Our target today is a transglycosylase from Clostridium botulinum, and the chain shown may be only one domain of it. The binder is a nanobody, a single antibody domain that reaches its target mainly through three loops, CDR1, CDR2 and CDR3. Both chains are numbered sequentially from their first residue.

Target sequence: MENYNIVICDRCKKEINIGEDSLKEKKINNDVVKYFECDRCGKKYIYIVEDEFTMLKQNKICKLQKKVERELQGLNEKKVIKYNKDIRKIMKDVTEYQRRIKRKYENF

Starting nanobody: QVQLVETGGGLVQPGGSLRLSCTASGFTFSMNVMTWYRQAPGKQRELVAVISSSGRLANYTDSVRGRFTISRDNTKNMVYLQMNSLKPEDTAVYYCNVMGSESWGQGTQVTVSS

The two are predicted to dock like this:
């Protein structure tokens, strides 16, 4: 059973089903803008802008996730807790950054 | 704000099976390592099983390895513990939690008795 995100277009009120085949990207300067569109009215919805800052942070999260997996093999609870805390902090910083950078592309 | 509800416990004969379920809310479930613990009467709470946030990696304490299986469904915010070949020494209250949390649910009693 597959689960899809379903959102309502705020312009035309159509239900949008978000699956892998509805996700699009466009390179603008050195950034990659990832988005989906309402298939009725064409309104675009950015879900992430991949720029240098974001890609560096995503890479750091990936490295920390590998550390968590290594420590789970040894049942090292203290280290797992530490690395997960670090991951959560980075993800919070990325989320706040993404709200700002999306404004740069709001009319792309 | 973390809420944890464990279900599925019961009375079972040695060699039997039970499947425990844990519903979690009040946090980003898919971002957290989930753990099953148990506490037998008069003993300290002990780690039983862990599962990574993606569900890709699981590990177990030696006393249950090969008999218990932890799994998760991140779309439903559920964690499970399939317990097979149950022994009297598995008798305990079982708790699920986010690793490192001090907030506990009520737990679910598992009793293995001949």
């Amino acid at each position: 059973m597959e689960n899809y995100n379903i959102v309502i277009c705020d312009r035309c009120k159509k239900e949008i089903n978000i699956g892998e085949d509805s996700l699009k990207e466009k390179k603008i300067n050195n950034d990659v803008v990832k988005y989906f569109e309402c298939d009725r009215c064409g309104k675009k919805y950015i879900y992430i802008v991949e720029d240098e800052f974001t890609m560096l942070k995503q890479n750091k999260i990936c490295k920390l996730q590998k550390k968590v997996e290594r420590e789970l093999q040894g049942l090292n609870e203290k280290k797992v807790i530490k690395y997960n805390k670090d991951i959560r902090k980075i993800m919070k910083d990325v989320t706040e950054y993404q709200r700002r950078i999306k404004r740069k592309y709001e009319n792309f | 704000q973390v809420q944890l509800v464990e279900t599925g416990g019961g009375l079972v004969q040695p060699g039997g099976s039970l499947r425990l379920s844990c519903t979690a809310s009040g946090f980003t479930f898919s971002m957290n390592v989930m753990t099953w613990y148990r506490q037998a009467p008069g003993k300290q709470r002990e780690l039983v099983a862990v599962i990574s946030s993606s569900g890709r990696l699981a590990n177990y304490t030696d006393s249950v390895r090969g008999r218990f299986t932890i799994s998760r469904d991140n779309t439903k915010n559920m964690v499970y513990l399939q317990m097979n070949s149950l022994k009297p020494e598995d008798t305990a209250v079982y708790y699920c939690n986010v690793m490192g949390s001090e907030s506990w649910g009520q737990g679910t009693q598992v009793t293995v008795s001949s």

Let me show you how the starting design sits. It lies against a mostly helical surface of the target, with target Leu75 in a loop. In CDR2, binder Arg56 forms a salt bridge with target Glu69, while the side chain of Asn59 hydrogen-bonds to the backbone of target Leu72 and Gln73 and rests against Leu75. Val50 and Leu57 cover the greasy patch around target Leu72. From CDR1, Val33 reaches target Leu72 and Val80, and Met31 meets target Met91. In CDR3, Met99 sits against target Glu77, Val80 and Ile81. The framework helps too: Tyr37 hydrogen-bonds to target Glu77, and Leu47 contacts Leu75 and Glu77.

All the structures and binding outcomes here are computed; nothing has been measured. This design is our first parent, and each mutant is compared with the parent of its moment.

## Mutant 1: S52G/R56T/N59Y

Scoring of S52G/R56T/N59Y against the target places it below the parent in predicted binding, so the parent stays. All three mutations sit in CDR2. In the parent, Ser52 only grazes target Leu72, but Arg56 pairs with Glu69 and Asn59 holds the backbone of Leu72 and Gln73. The mutant's own contacts can't be read with confidence. One likely factor is charge: threonine has none, so it cannot keep the salt bridge to Glu69. The three mutations are not separated here.

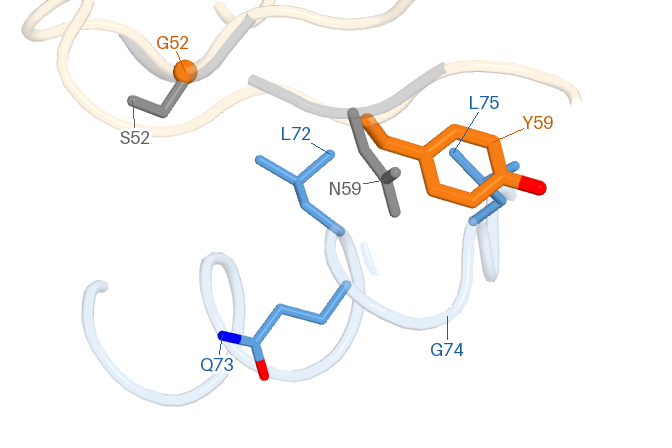
S52G and N59Y laid onto the parent's pose, with the old side chains in gray, the new ones in orange and target residues Leu72, Gln73, Gly74 and Leu75 in blue. These views use one predicted model apiece and draw its polar contacts as dashes; the text goes by what most predictions agree on, which may be fewer bonds.

## Mutant 2: M31L/N32D/G100F

Once M31L/N32D/G100F is introduced, the binder becomes a weaker binder by prediction, and we keep the parent. Met31 and Asn32 are in CDR1, Gly100 in CDR3. The parent's Met31 rests on target Met91; Asn32 and Gly100 have only slight contact, with Arg88 and Ile81 respectively. Aspartate might have been expected to suit the positive Arg88, yet the model settles on no reliable position for it. The contacts don't tell us which mutation does the harm.

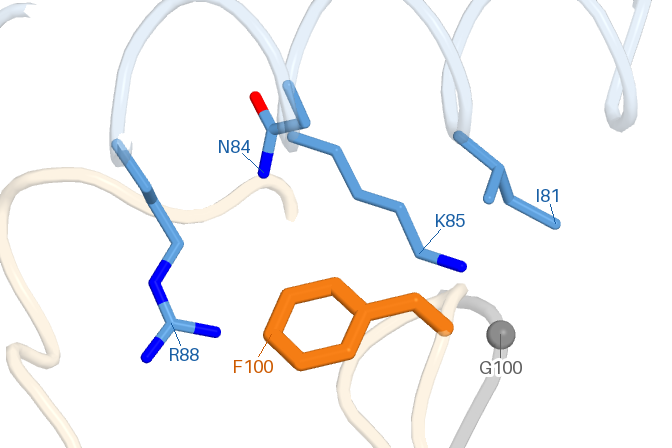
G100F in CDR3, with target residues Ile81, Asn84, Lys85 and Arg88.

## Mutant 3: S52F

Taken on its own, S52F appears to disfavor binding in the model, and the parent is unchanged. This is CDR2 again, where the small, polar Ser52 lightly touches target Leu72. Phenylalanine is greasy, as Leu72 is, so the swap looks plausible on paper. But it is also far bulkier, and a likely reason for the loss is that this spot has little room for it. The new ring's position is uncertain, so that remains an inference.

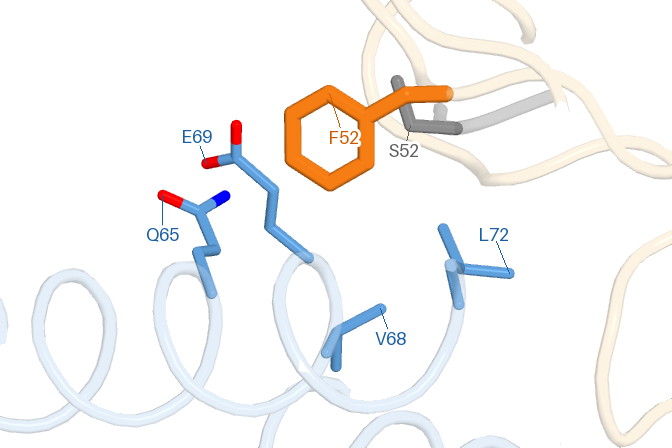
S52F in CDR2, with target residues Gln65, Val68, Glu69 and Leu72.

## Mutant 4: N32Y

It is the N32Y variant whose binding to the target is assessed here, and that predicted binding is about on par with the parent's. The mutation is not carried forward. Asn32, in CDR1, makes only marginal contact with target Arg88, so there is little to lose by replacing it. Tyrosine brings a large aromatic ring, but no dependable new contact appears in the model.

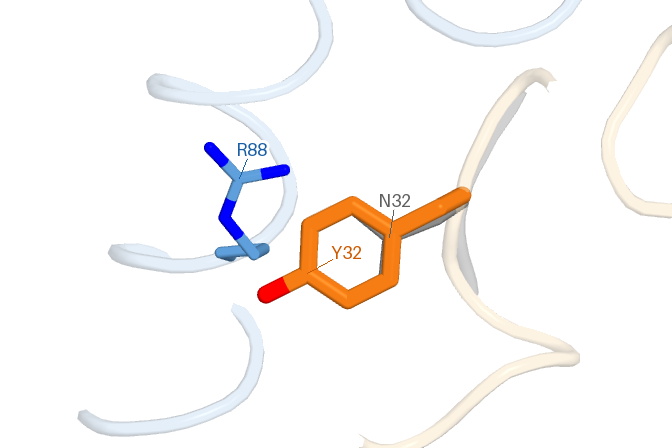
N32Y in CDR1, with target residue Arg88.

## Mutant 5: V33G

Binding to the target is what is examined for the V33G variant, and the predicted result is a loss relative to the parent, which stays in place. Val33 is the CDR1 residue that rests on target Leu72 and Val80. Glycine has no side chain, so the simplest inference is that this greasy contact disappears with nothing to replace it.

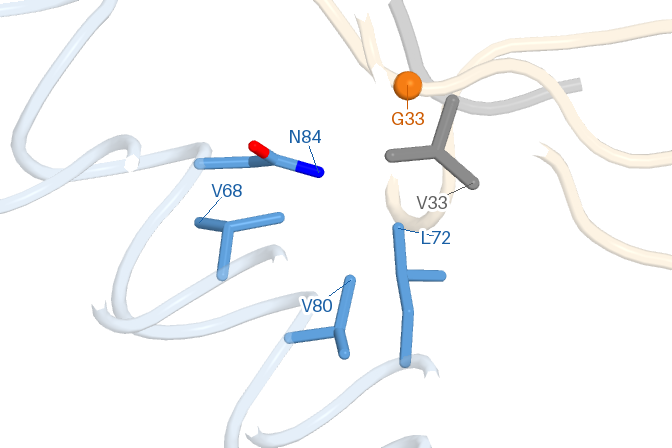
V33G in CDR1, with target residues Val68, Leu72, Val80 and Asn84.

## Mutant 6: N59L

Benchmarked against the parent, the N59L variant ranks lower for predicted binding, and the parent holds. Here Asn59 is changed alone. Its side chain hydrogen-bonds to the backbone of target Leu72 and Gln73, besides touching Leu75. Leucine could still offer Leu75 a greasy surface, but its side chain cannot hydrogen-bond, which probably costs more than the grease returns.

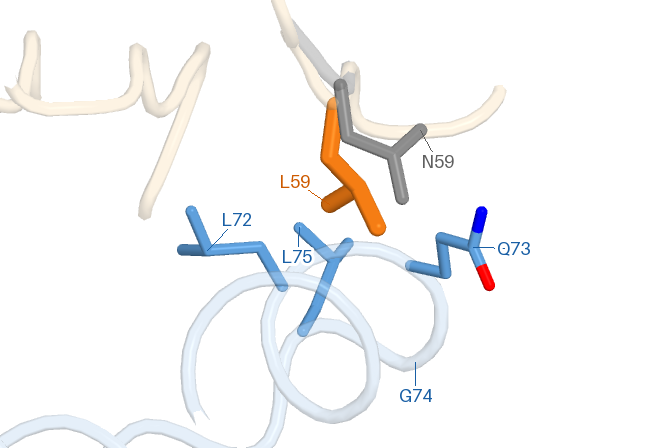
N59L laid onto the parent's pose, with target residues Leu72, Gln73, Gly74 and Leu75.

## Mutant 7: N32I/G100N

Scoring of N32I/G100N against the target places it below the parent, again by prediction, so neither mutation is kept. Both positions, one in CDR1 and one in CDR3, have only glancing contact in the parent, Asn32 with target Arg88 and Gly100 with Ile81. Isoleucine gives up polarity beside a charged arginine, which may not help. Still, such weak starting contacts don't really explain the loss, and the pair is not separated.

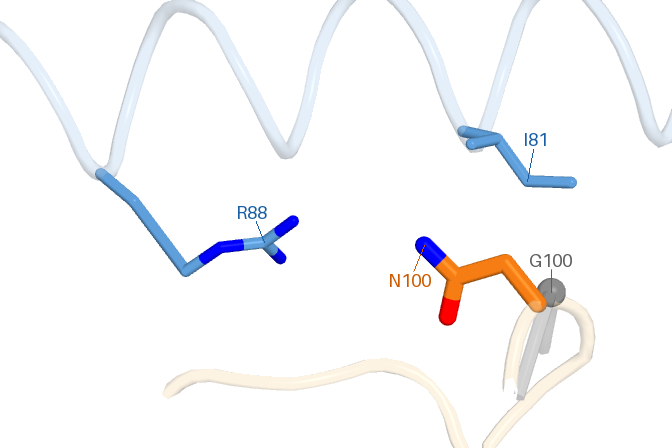
G100N laid onto the parent's pose, with target residues Ile81 and Arg88.

## Mutant 8: N32S/G100Y

Once N32S/G100Y is introduced, the binder becomes a weaker binder in the prediction, and the parent carries on. These are the same two positions, now with a small polar serine in CDR1 and a large aromatic tyrosine in CDR3. Tyrosine could in principle cover target Ile81, but the model shows no trustworthy placement for it. Why the pair loses is not clear from the contacts.

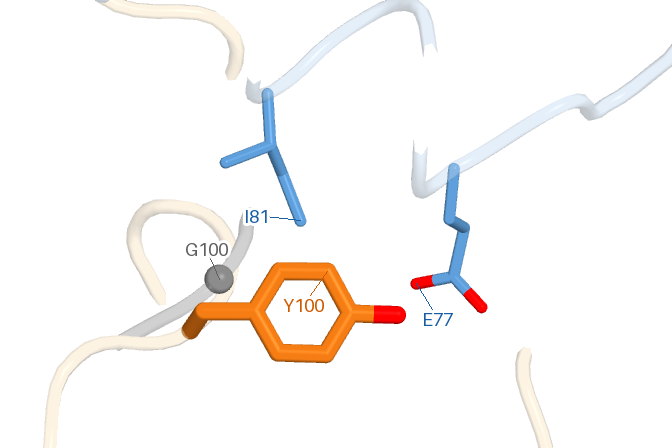
G100Y laid onto the parent's pose, with target residues Glu77 and Ile81.

## Mutant 9: N59S

Taken on its own, N59S appears to disfavor binding, as far as the model can tell, and the parent remains. Serine is polar, so unlike leucine it could hydrogen-bond. But it is shorter than asparagine, and it may fail to reach the backbone of target Leu72 and Gln73 while also covering less of Leu75.

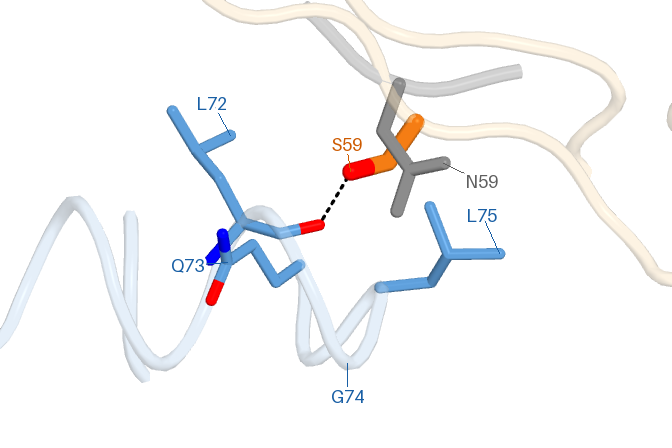
N59S in CDR2, with target residues Leu72, Gln73, Gly74 and Leu75.

## Mutant 10: S53H

It is the S53H variant whose binding to the target is assessed here, and that binding is predicted to be stronger than the parent's. S53H is carried forward, giving us a new parent. Ser53, in CDR2, has no steady contact with the target. His53 rests against target Gln65 and hydrogen-bonds to it. The inference is straightforward: a larger side chain that is still polar can engage a polar neighbor that serine leaves alone.

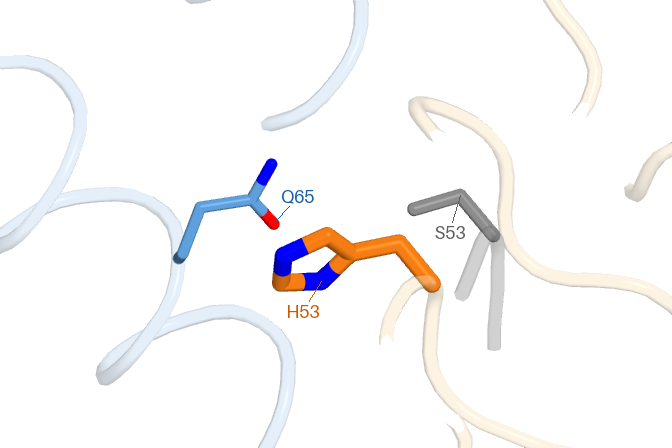
S53H in CDR2, with target residue Gln65.

## Mutant 11: T28S/N59S/G100E

Binding to the target is what is examined for the T28S/N59S/G100E variant, and the predicted result is a large loss relative to the parent, which we keep. Thr28, in CDR1, barely meets target Glu2, and Gly100 barely meets Ile81. Asn59 is the substantial contact, and N59S already looked unfavorable alone, so it plausibly contributes. How much the other two mutations add can't be told.

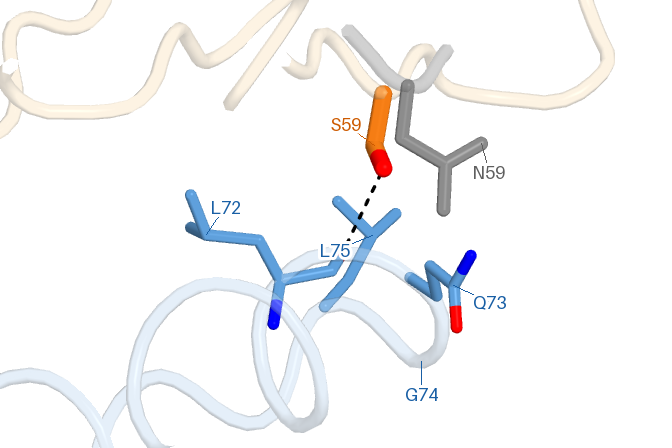
N59S in CDR2, with target residues Leu72, Gln73, Gly74 and Leu75.

## Mutant 12: N59Y/M99F

Benchmarked against the parent, the N59Y/M99F variant ranks far lower for predicted binding, and nothing is carried forward. Both positions matter in the parent: Asn59 holds the backbone of target Leu72 and Gln73, and Met99, in CDR3, lies against Glu77, Val80 and Ile81. Both replacements are bulky and aromatic, so crowding is a reasonable suspicion. The model gives no firm pose to confirm it, and the two effects are not separated.

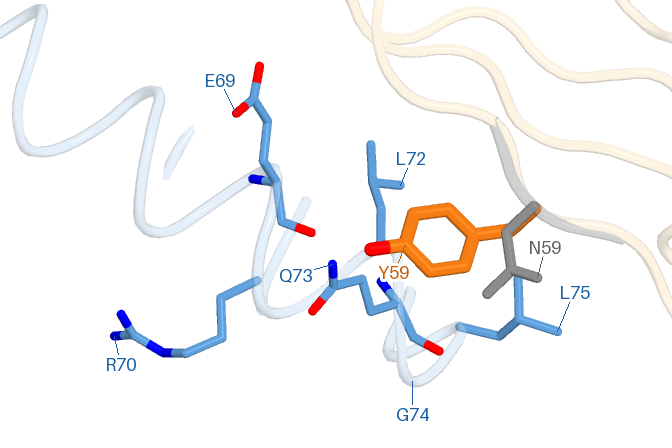
N59Y laid onto the parent's pose, with target residues Glu69, Arg70, Leu72, Gln73, Gly74 and Leu75.

## Mutant 13: S52N/L57V/S101D

Scoring of S52N/L57V/S101D against the target places it above the parent in predicted binding, and all three mutations go into the new parent. In CDR2, Asn52 now hydrogen-bonds to target Glu69, where Ser52 only brushed it, and Val57 rests on Glu69 and Leu72 rather than on Leu72 and Gln73. In CDR3, Ser101 had no steady contact, while Asp101 forms a salt bridge with target Arg88. Opposite charges make that pairing a likely contributor. Nearby, Asn32 gains a hydrogen bond to Asn84, while His53 loses its hydrogen bond to Gln65 but stays against it. Credit belongs to the three together.

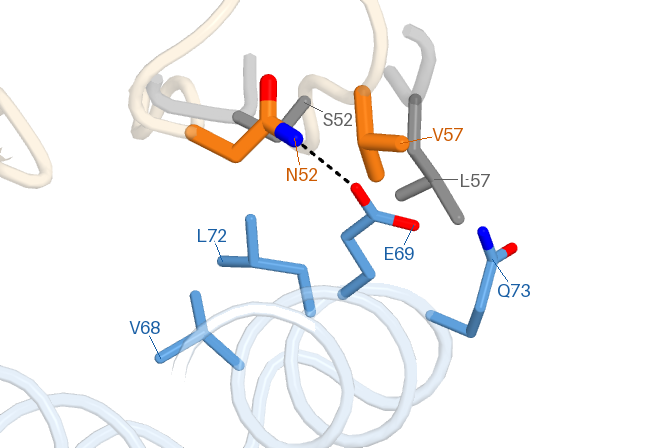
S52N and L57V in CDR2, with target residues Val68, Glu69, Leu72 and Gln73.

## Mutant 14: T28P/M99A

Once T28P/M99A is introduced, the binder becomes a tighter binder by prediction, and this pair also joins the parent. Pro28 keeps the contact that Thr28 has with target Met91. Ala99 gives up Met99's contacts with Glu77, Val80 and Ile81, yet keeps its backbone hydrogen bond to Asn84 and now rests on that residue. Tyr37 also gains packing against Glu77. Perhaps the smaller alanine lets the surfaces settle more comfortably, but the contacts alone don't establish why the pair gains.

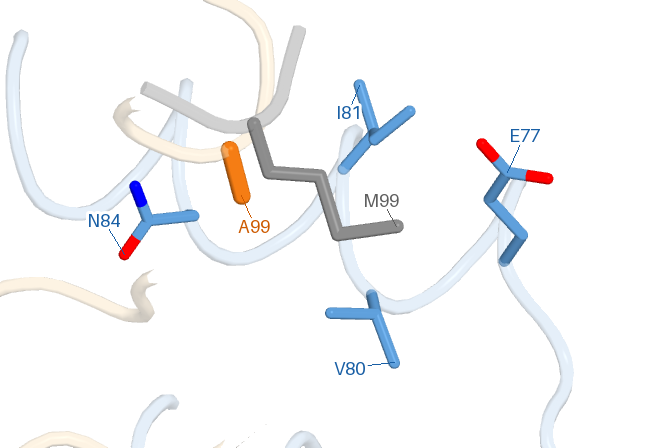
M99A in CDR3, with target residues Glu77, Val80, Ile81 and Asn84.

## Mutant 15: H53S/D101S

Taken together, H53S/D101S appears to disfavor binding in the model, so the parent keeps both His53 and Asp101. Ser53 hardly reaches target Gln65, and Ser101 hardly reaches Arg88. Serine is small and uncharged, so losing the salt bridge to Arg88 is a probable part of the cost. Met31's backbone hydrogen bond to Gln65 disappears as well.

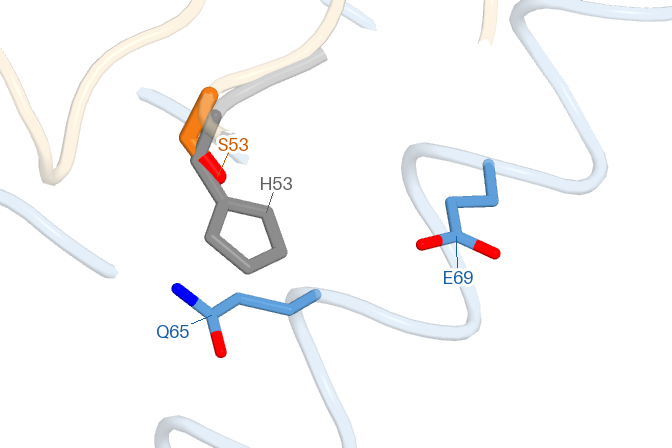
H53S in CDR2, with target residues Gln65 and Glu69.

## Mutant 16: V57K/N59E/D101Q

It is the V57K/N59E/D101Q variant whose binding to the target is assessed here, and that binding is predicted to be far weaker than the parent's. The parent stays. The whole pose shifts. Lys57 has only faint contact with target Glu69 and Gln73, Glu59 loses the hydrogen bonds to the backbone of Leu72 and Gln73, and Gln101 loses the salt bridge to Arg88, being uncharged. Val33 also leaves Val80, and Tyr37 no longer rests on Glu77. With so much moving at once, no single mutation can be blamed.

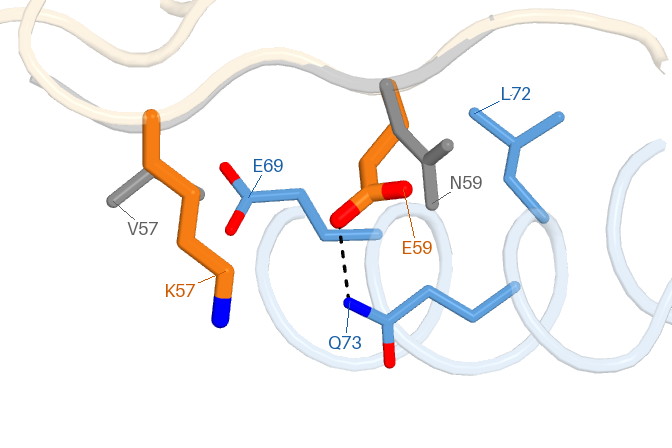
V57K and N59E, with the old binder laid onto the new pose and target residues Glu69, Leu72 and Gln73.

## Mutant 17: N52R/V98T

Binding to the target is what is examined for the N52R/V98T variant, and the predicted result is a large loss relative to the parent, which stands. Asn52 hydrogen-bonds to target Glu69, and Val98, in CDR3, rests on Arg88. Arginine's positive charge should suit Glu69, so simple charge matching doesn't explain this result. The mutant's pose is too uncertain to say more.

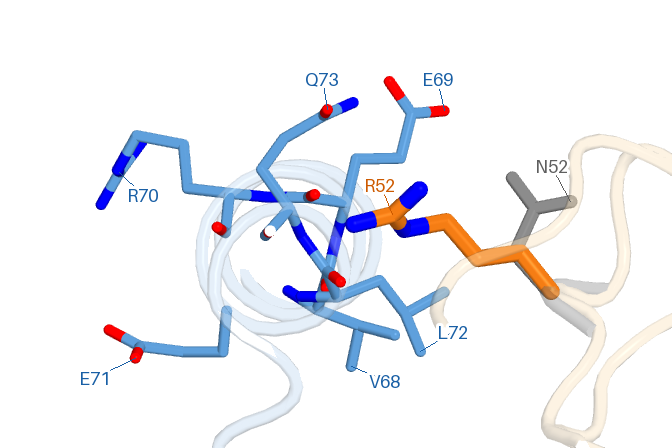
N52R laid onto the parent's pose, with target residues Val68, Glu69, Arg70, Glu71, Leu72 and Gln73.

## Where we end up

The overall best is the parent from T28P/M99A, which also carries S53H and S52N/L57V/S101D. It is predicted to bind far better than the starting design, though its modelled interface earns only moderate confidence.

Final nanobody: QVQLVETGGGLVQPGGSLRLSCTASGFPFSMNVMTWYRQAPGKQRELVAVINHSGRVANYTDSVRGRFTISRDNTKNMVYLQMNSLKPEDTAVYYCNVAGDESWGQGTQVTVSS

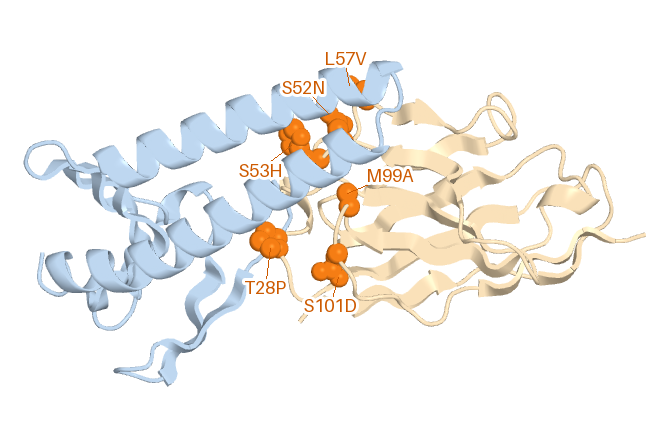
The whole final complex, with the target in pale blue, the binder in pale orange and the side chains that differ from the start as orange spheres.

## What this target wants from a binder

The predictions favor a CDR2 that combines polar reach with modest greasy cover. Position 59 is the clearest case: keep asparagine, whose side chain holds the backbone of target Leu72 and Gln73. Leucine and serine each lose there alone, and tyrosine and glutamate appear only in losing combinations. Position 53 favors histidine against Gln65. At position 52, asparagine suits Glu69 as part of a winning trio; phenylalanine loses alone, and arginine and glycine sit in losing combinations. Arg56 is worth keeping for its salt bridge to Glu69, though its replacement was never tested alone. Valine works at position 57 within that same trio.

In CDR1, keep a greasy side chain at 33, since glycine loses there alone. Position 32 tolerates tyrosine, without gain.

In CDR3, a negative charge at 101 suits target Arg88, though its effect was never isolated. Alanine at 99 gains alongside proline at 28, while phenylalanine at 99 falls within a losing pair. Glycine at 100 is the cautious choice, because every replacement there came in a losing combination.

Above all, avoid trading a specific polar contact for bulk or grease, and don't assume that a matching charge is enough.